Side-chain swaps in a nanobody designed against a viral DNA mismatch repair protein

The binder covered a surface of helices, adjoining loops and short stretches of strand, where charged and polar side chains lay beside exposed hydrophobic ones. The target was a DNA mismatch repair protein from unclassified Caudoviricetes, possibly a single domain of it, and the binder was a 118-residue nanobody (VHH). All structures and binding effects described here were computed, and none was measured in a laboratory.

Target sequence: MDIRSKVFETVENAVNNDKRYNEYFIIVRGDGFYYVVGKDAITLRLILDLNSCKDMVSFASDKLDEILSKIIRNGFRVAIIPIK

Starting design: QVQLVESGGGLVQAGGSLRLSCAASGSVSRINVVGWYRQAPGKERELVAAINIGLGTTYYADSVKGRFTISRDNAKNTVYLQMNSLKPEDTAVYYCAARLRFSRDYYWGQGTQVTVSS

Co-folded model of the target and the binder:
Amino acid sequence: MDIRSKVFETVENAVNNDKRYNEYFIIVRGDGFYYVVGKDAITLRLILDLNSCKDMVSFASDKLDEILSKIIRNGFRVAIIPIK
Amino acid sequence: QVQLVESGGGLVQAGGSLRLSCAASGSVSRINVVGWYRQAPGKERELVAAINIGLGTTYYADSVKGRFTISRDNAKNTVYLQMNSLKPEDTAVYYCAARLRFSRDYYWGQGTQVTVSS
């Protein structure tokens, strides 16, 4: 199963198993990279002013603090969950 | 809670233009993102364009880049979709949707029909 499918399943399972995640912007932690998918990816692209139309955003682990601070300043609480 | 009302849909010839409006009421200060989605018969709903209300940054699907423009009038709590060079494949029900701060939930309008004839 490709990385995109794993990330989407990880988020879907988390939200289905614990509705408190409905209040959160979700970042998925993989090996060396973080991933954002779906509606959160659209929101993140607008925060970062990215031109890509894909429904997954990935970034290297050394960018987390910068990107996290922008997400929080734009009015979100963030949950970071490991990829499954 | 937020209410969204779309207007401006209708019948237009190919090559023509329409301007859709999405008027927001209720807890409008909490709105973070407004998007326009469309759904053609037998197809899944797809994102067409989105705008971050505070930042003014925009997003467009590849199929509409250069033809559609999303904009906002924060004084009127209204988001617009200017649709130029319309094609028959743009025929769909167009919905506006809002994402609020501190939520994954979207609020949806009831939709407005756009029909582009050849």

Residues are numbered sequentially along each chain, without an antibody numbering scheme. In the starting model, the binder's CDR3 loop reached from target Asn22 across Lys39 and Asp40 to Gly75, Phe76 and Arg77. CDR1 and CDR2 lay against target Leu46, Asn74 and nearby loops. Each variant was made from the best design so far, called the current lead, and compared with it.

1. Next to the current lead, the N52K variant was predicted to bind the target less well. In CDR2, binder Asn52 had hydrogen-bonded to target Asn74, whereas lysine only packed against Asn74 and Leu46. Binder Asn32 also lost a hydrogen bond to Asn74, while binder Tyr59 gained contact with Leu46. The added packing apparently did not make up for the disturbed polar contacts.

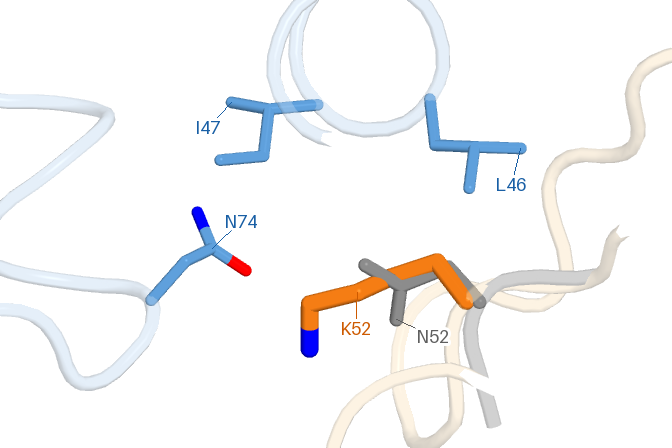
The N52K swap beside target Leu46, Ile47 and Asn74, with the old side chain in gray, the new one in orange and target residues in blue. Only one of the repeated predictions is pictured each time, with dashes for its possible hydrogen bonds; the text counts only contacts that most of the models share.

2. Predicted binding after R99Q was sharply reduced. In CDR3, binder Arg99 had formed a salt bridge with target Asp40 and a hydrogen bond to Thr43. With glutamine, the binder could not be placed reliably on the target. Glutamine can form hydrogen bonds but is shorter and uncharged, which suggested that the charge or reach of arginine mattered.

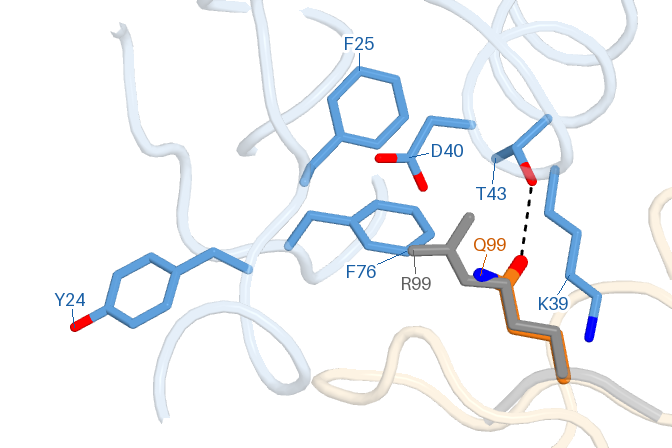
The R99Q swap with target Lys39, Asp40, Thr43 and Phe76.

3. The Y106F variant was classed as strongly affinity-reducing in the predictions. Binder Tyr106, in CDR3, had packed against target Lys39, and the phenylalanine variant gave no dependable model of the complex. Only a hydroxyl group was removed. A polar group may be preferred near the lysine, although the original packing contact did not explain so large an effect.

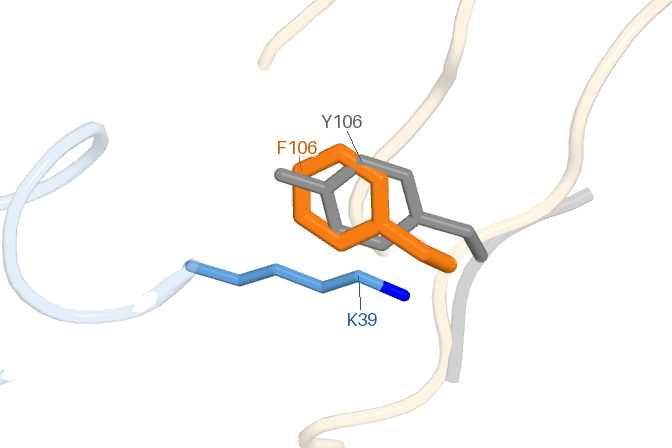
The Y106F swap beside target Lys39.

4. For R99E, computed affinity showed a steep decline from the current lead, and the binding arrangement became uncertain. The swap put a negative charge where binder Arg99 had paired with target Asp40 and bonded to Thr43. Repulsion from Asp40 was plausible, but neutral glutamine had also fared badly, so losing the arginine may have been enough.

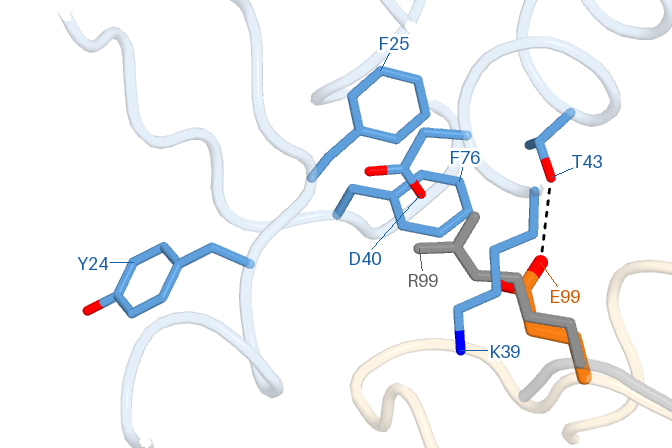
The R99E swap with target Lys39, Asp40, Thr43 and Phe76.

5. The R104A variant was expected to bind more weakly than the current lead. In CDR3, binder Arg104 had packed against target Val15, Asn22 and Ile26, formed a salt bridge with Asp40, and hydrogen-bonded to the backbones of Asn22 and Tyr24. Alanine merely rested against target Glu23. Binder Phe102 also lost its packing on target Phe76 and Arg77, while binder Tyr59 gained contact with Ile42 and Arg45. The long, charged side chain thus seemed to help hold the surrounding loop in place.

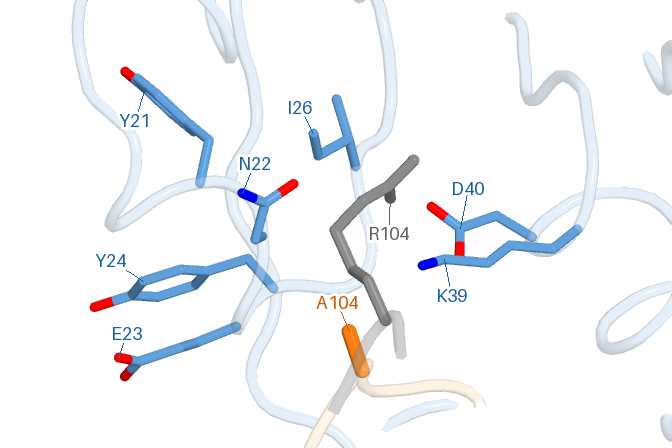
The R104A swap with target Asn22, Glu23, Tyr24, Ile26 and Asp40.

6. After D105E, modelled binding was essentially unchanged, and the current lead was retained. Binder Asp105, in CDR3, had hydrogen-bonded to target Asn22, whereas the longer glutamate only grazed it. That bond probably contributed little.

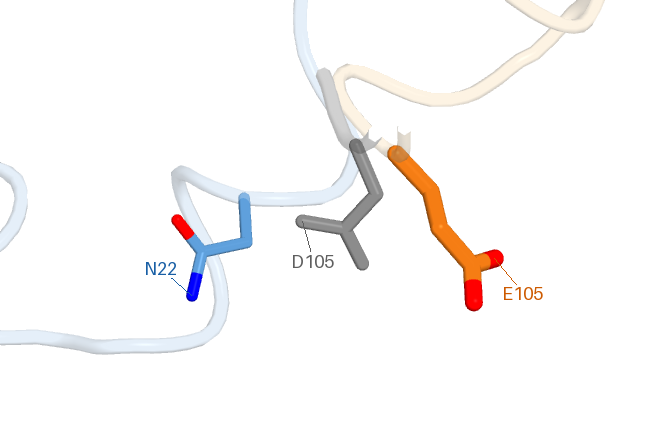
The D105E swap beside target Asn22.

7. The variant combining V33T and T57V was classed as about neutral for predicted affinity and was not carried forward. In CDR1, binder Val33 had packed against target Leu46, which threonine scarcely reached. In CDR2, binder Thr57 had hydrogen-bonded to the Leu46 backbone and packed against target Asp49. Valine, lacking the hydroxyl, lost the bond but packed against both residues. The swaps may have offset each other, but their separate effects could not be read from this variant.

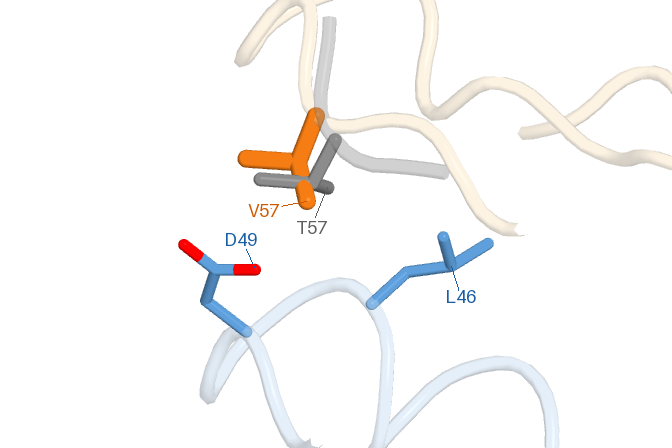
The T57V swap beside target Leu46 and Asp49.

8. With N52V, predicted affinity fell far below that of the current lead. Valine could not reproduce the hydrogen bond from binder Asn52 to target Asn74, and no reliable complex emerged. Its branching close to the backbone may also have fitted poorly in this part of CDR2.

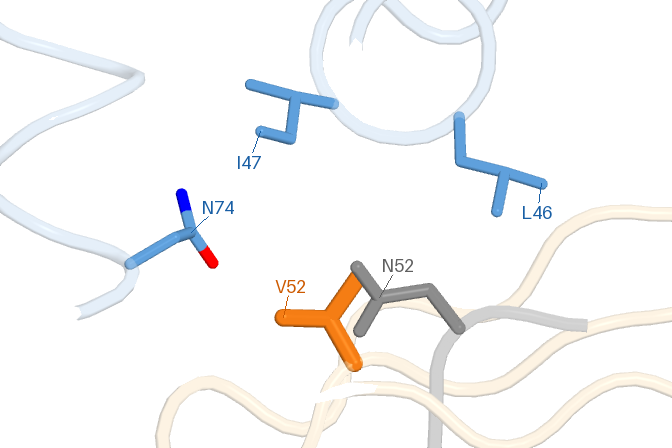
The N52V swap with target Leu46, Ile47 and Asn74.

9. Compared with the current lead, the L55W variant was predicted to bind much worse. Binder Leu55, in CDR2, had only brushed target Leu46, Ile47 and Asn74. With tryptophan, the binder's position on the target was unresolved. The large ring may have lacked room, though no model established a clash.

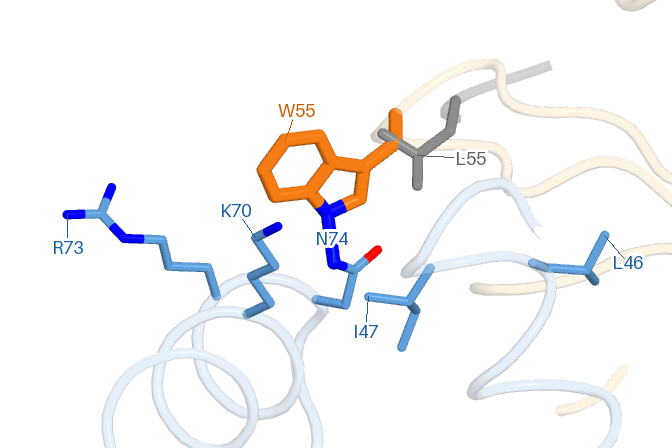
The L55W swap with target Leu46, Ile47, Lys70, Arg73 and Asn74.

10. Computed binding after I51Y was greatly reduced. Binder Ile51, in CDR2, had made only marginal contact with target Leu46, yet the tyrosine variant yielded no trustworthy complex. This position usually faces into a nanobody's fold, so the larger ring may have disturbed the support for the loop.

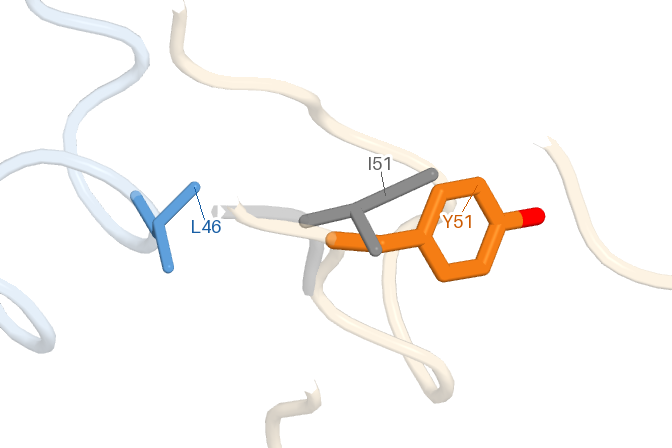
The I51Y swap beside target Leu46.

11. The R101N variant was classed as affinity-enhancing in the predictions and became the current lead. In CDR3, binder Arg101 had lain at the fringe of target Asn74 and Gly75, while asparagine packed against Gly75. Glycine leaves the backbone exposed, and a compact side chain may have settled against it more readily than a long, flexible one.

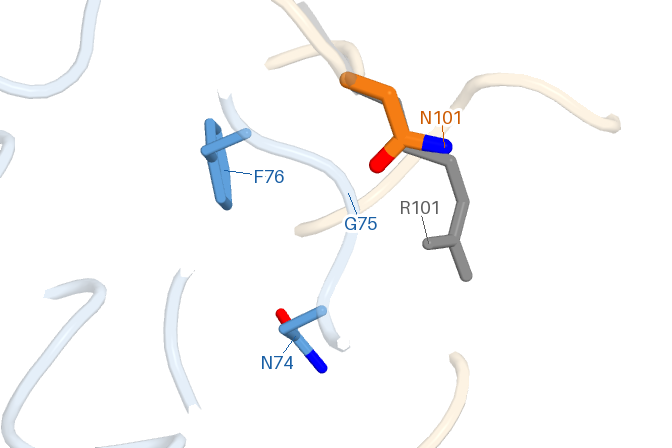
The R101N swap with target Asn74, Gly75 and Phe76.

12. For D105L with Y106D, predicted affinity improved on the current lead, and both swaps were carried forward. Binder Asp105 had by then been only loosely in touch with target Asn22, and leucine packed against it. Binder Asp106 replaced the tyrosine's packing on target Lys39 with a salt bridge, although binder Arg99 lost a hydrogen bond to the Lys39 backbone. The new charge pair was a plausible contributor and fitted the earlier hint of a polar preference at 106, but neither swap was tested alone.

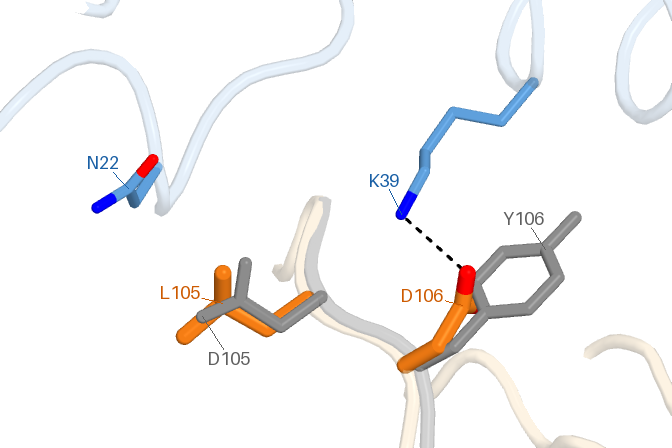
The Y106D and D105L swaps with target Asn22 and Lys39.

13. The variant carrying N101A and S103Y was expected to bind far less well than the current lead. Binder Asn101 had packed against target Gly75, whereas alanine only skimmed Gly75 and Phe76. Tyrosine at 103 packed against target Asn22, which serine had hardly reached. Binder Phe102 lost its backbone hydrogen bond with Gly75, and binder Arg104 lost its packing on Val15 and its backbone bond to Lys39. New packing of binder Tyr59 on Ser52 and binder Asp106 on Lys39 did not compensate. CDR3 appeared to have shifted, but neither swap could be singled out as the cause.

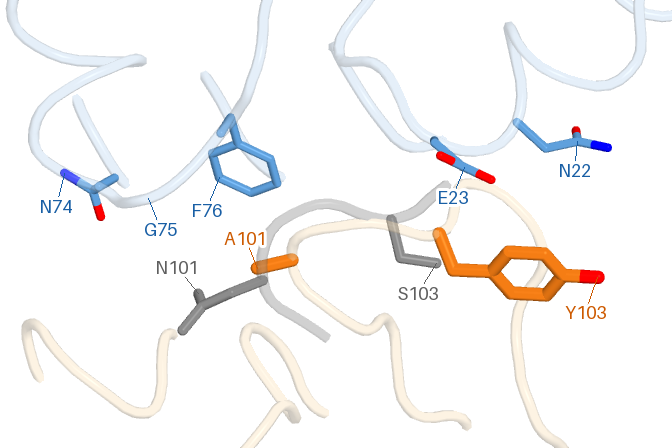
The N101A and S103Y swaps with target Asn22, Glu23, Gly75 and Phe76.

14. After T57V alone, modelled binding was much reduced. Valine kept the packing of binder Thr57 against target Leu46 and Asp49 but lost its hydrogen bond to the Leu46 backbone. The same bond had been lost without a net penalty in variant 7, so the contacts did not fully explain the result. The accompanying V33T there, or the intervening CDR3 changes, may have accounted for the difference.

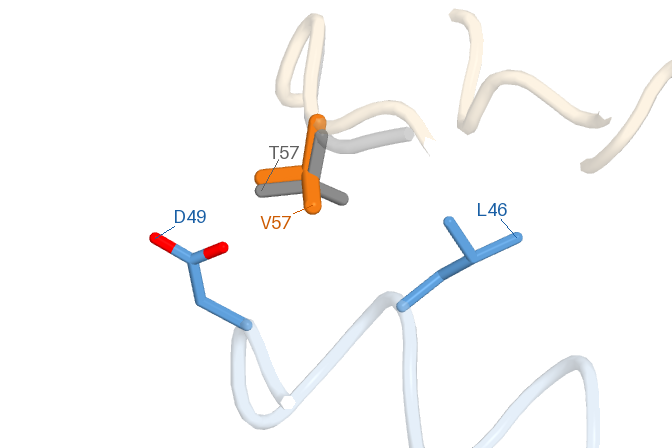
The T57V swap with target Leu46 and Asp49.

15. The Y59G variant was predicted to be affinity-enhancing and became the current lead. In CDR2, binder Tyr59 had packed against target Ile42 and Cys53 and hydrogen-bonded to the Cys53 backbone. Glycine made only faint contact with target Leu46 and the loop from Asn51 to Lys54, chiefly as far as Cys53. However, binder Leu47 now packed against Cys53, and binder Tyr60 formed a backbone-to-backbone hydrogen bond with it. Binder Arg99 regained its bond to the Lys39 backbone, while binder Thr57 lost its packing on Leu46. Removing the ring probably let the framework approach the target loop more closely.

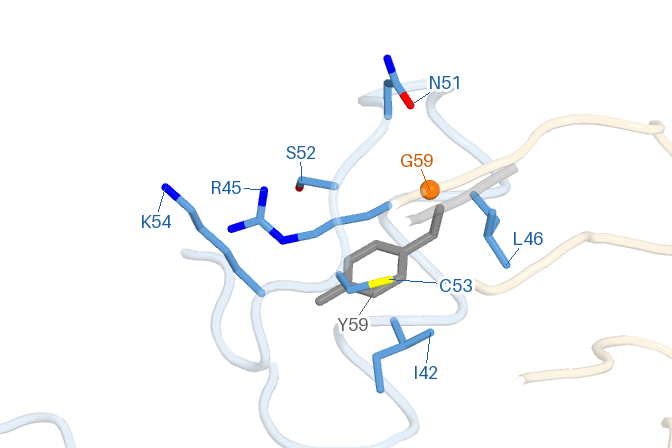
The Y59G swap with target Ile42, Leu46, Asn51, Ser52 and Cys53.

16. When R99Q was made in this lead, computed affinity declined steeply. Glutamine kept the hydrogen bond to target Thr43 and the packing on Lys39, but lost the Asp40 salt bridge, the bond to the Lys39 backbone and the packing on Phe76. Binder Asn101 and Phe102 lost their respective packing and backbone bond with target Gly75, and binder Arg104 lost its packing on Tyr24. Together with the earlier swaps at 99, this suggested that the arginine anchored much of CDR3.

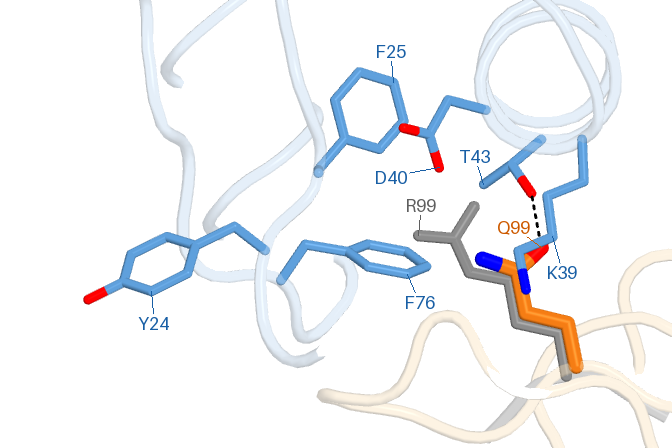
The R99Q swap among target Tyr24, Lys39, Asp40, Thr43 and Phe76.

17. Next to the current lead, the N52L variant was predicted to bind worse. In this lead, binder Asn52 packed against target Leu46 and no longer bonded to Asn74. Leucine kept that packing and added Ile47. Binder Lys65 gained packing on target Asn51, but binder Arg99 lost its bond to the Lys39 backbone. A broken Asn74 bond therefore could not explain every decline at 52, and asparagine may instead have suited the shape of the loop.

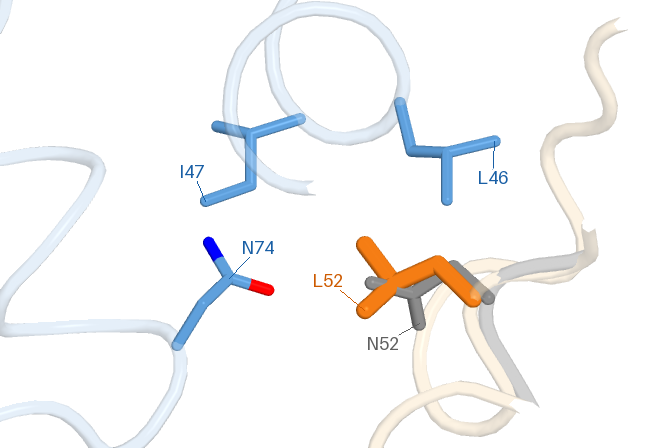
The N52L swap with target Leu46, Ile47 and Asn74.

18. Predicted binding after L105T was about the same, and the current lead was retained. Binder Leu105 by then only grazed target Asn22 and Lys39, and threonine made no consistent contact with the target. As with D105E, the position seemed peripheral.

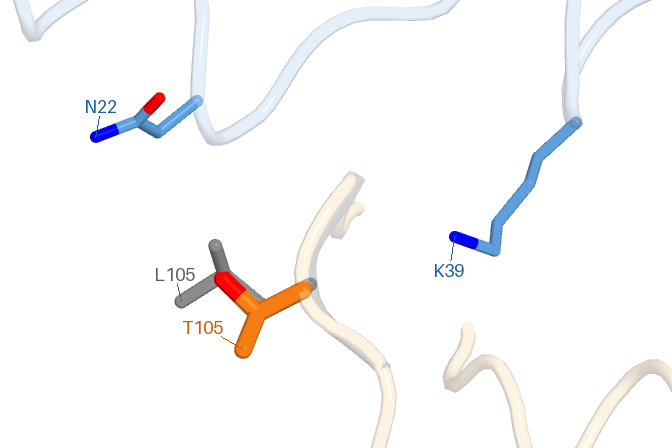
The L105T swap with target Asn22 and Lys39.

The best design overall was variant 15, which carried Y59G, R101N, D105L and Y106D. It was predicted to bind far better than the starting design, and its interface was modelled with confidence.

Final design: QVQLVESGGGLVQAGGSLRLSCAASGSVSRINVVGWYRQAPGKERELVAAINIGLGTTGYADSVKGRFTISRDNAKNTVYLQMNSLKPEDTAVYYCAARLNFSRLDYWGQGTQVTVSS

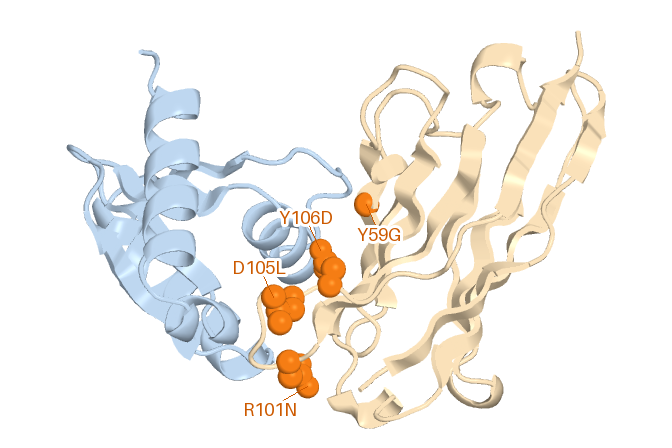
The whole final complex, with the target in pale blue, the binder in pale orange and the side chains that differ from the start as orange spheres.

Against this target, the predictions favored a CDR3 with arginines at 99 and 104, both paired with target Asp40. Binder Arg99 also bonded to Thr43, and binder Arg104 reached across Val15, Asn22, Tyr24 and Ile26. Between them, asparagine at 101 suited target Gly75, and binder Phe102, which was never varied, lay along Gly75, Phe76 and Arg77. Aspartate at 106 complemented target Lys39, although it was only tested alongside D105L. Position 105 tolerated varied side chains.

Around target Leu46 and Cys53, the predictions favored asparagine at binder position 52, threonine at 57 in the later lead, and glycine at 59, which appeared to make room for framework contacts. They disfavored removing either arginine, phenylalanine at 106, the pairing of N101A with S103Y, large aromatic rings at 51 or 55, and lysine, valine or leucine at 52.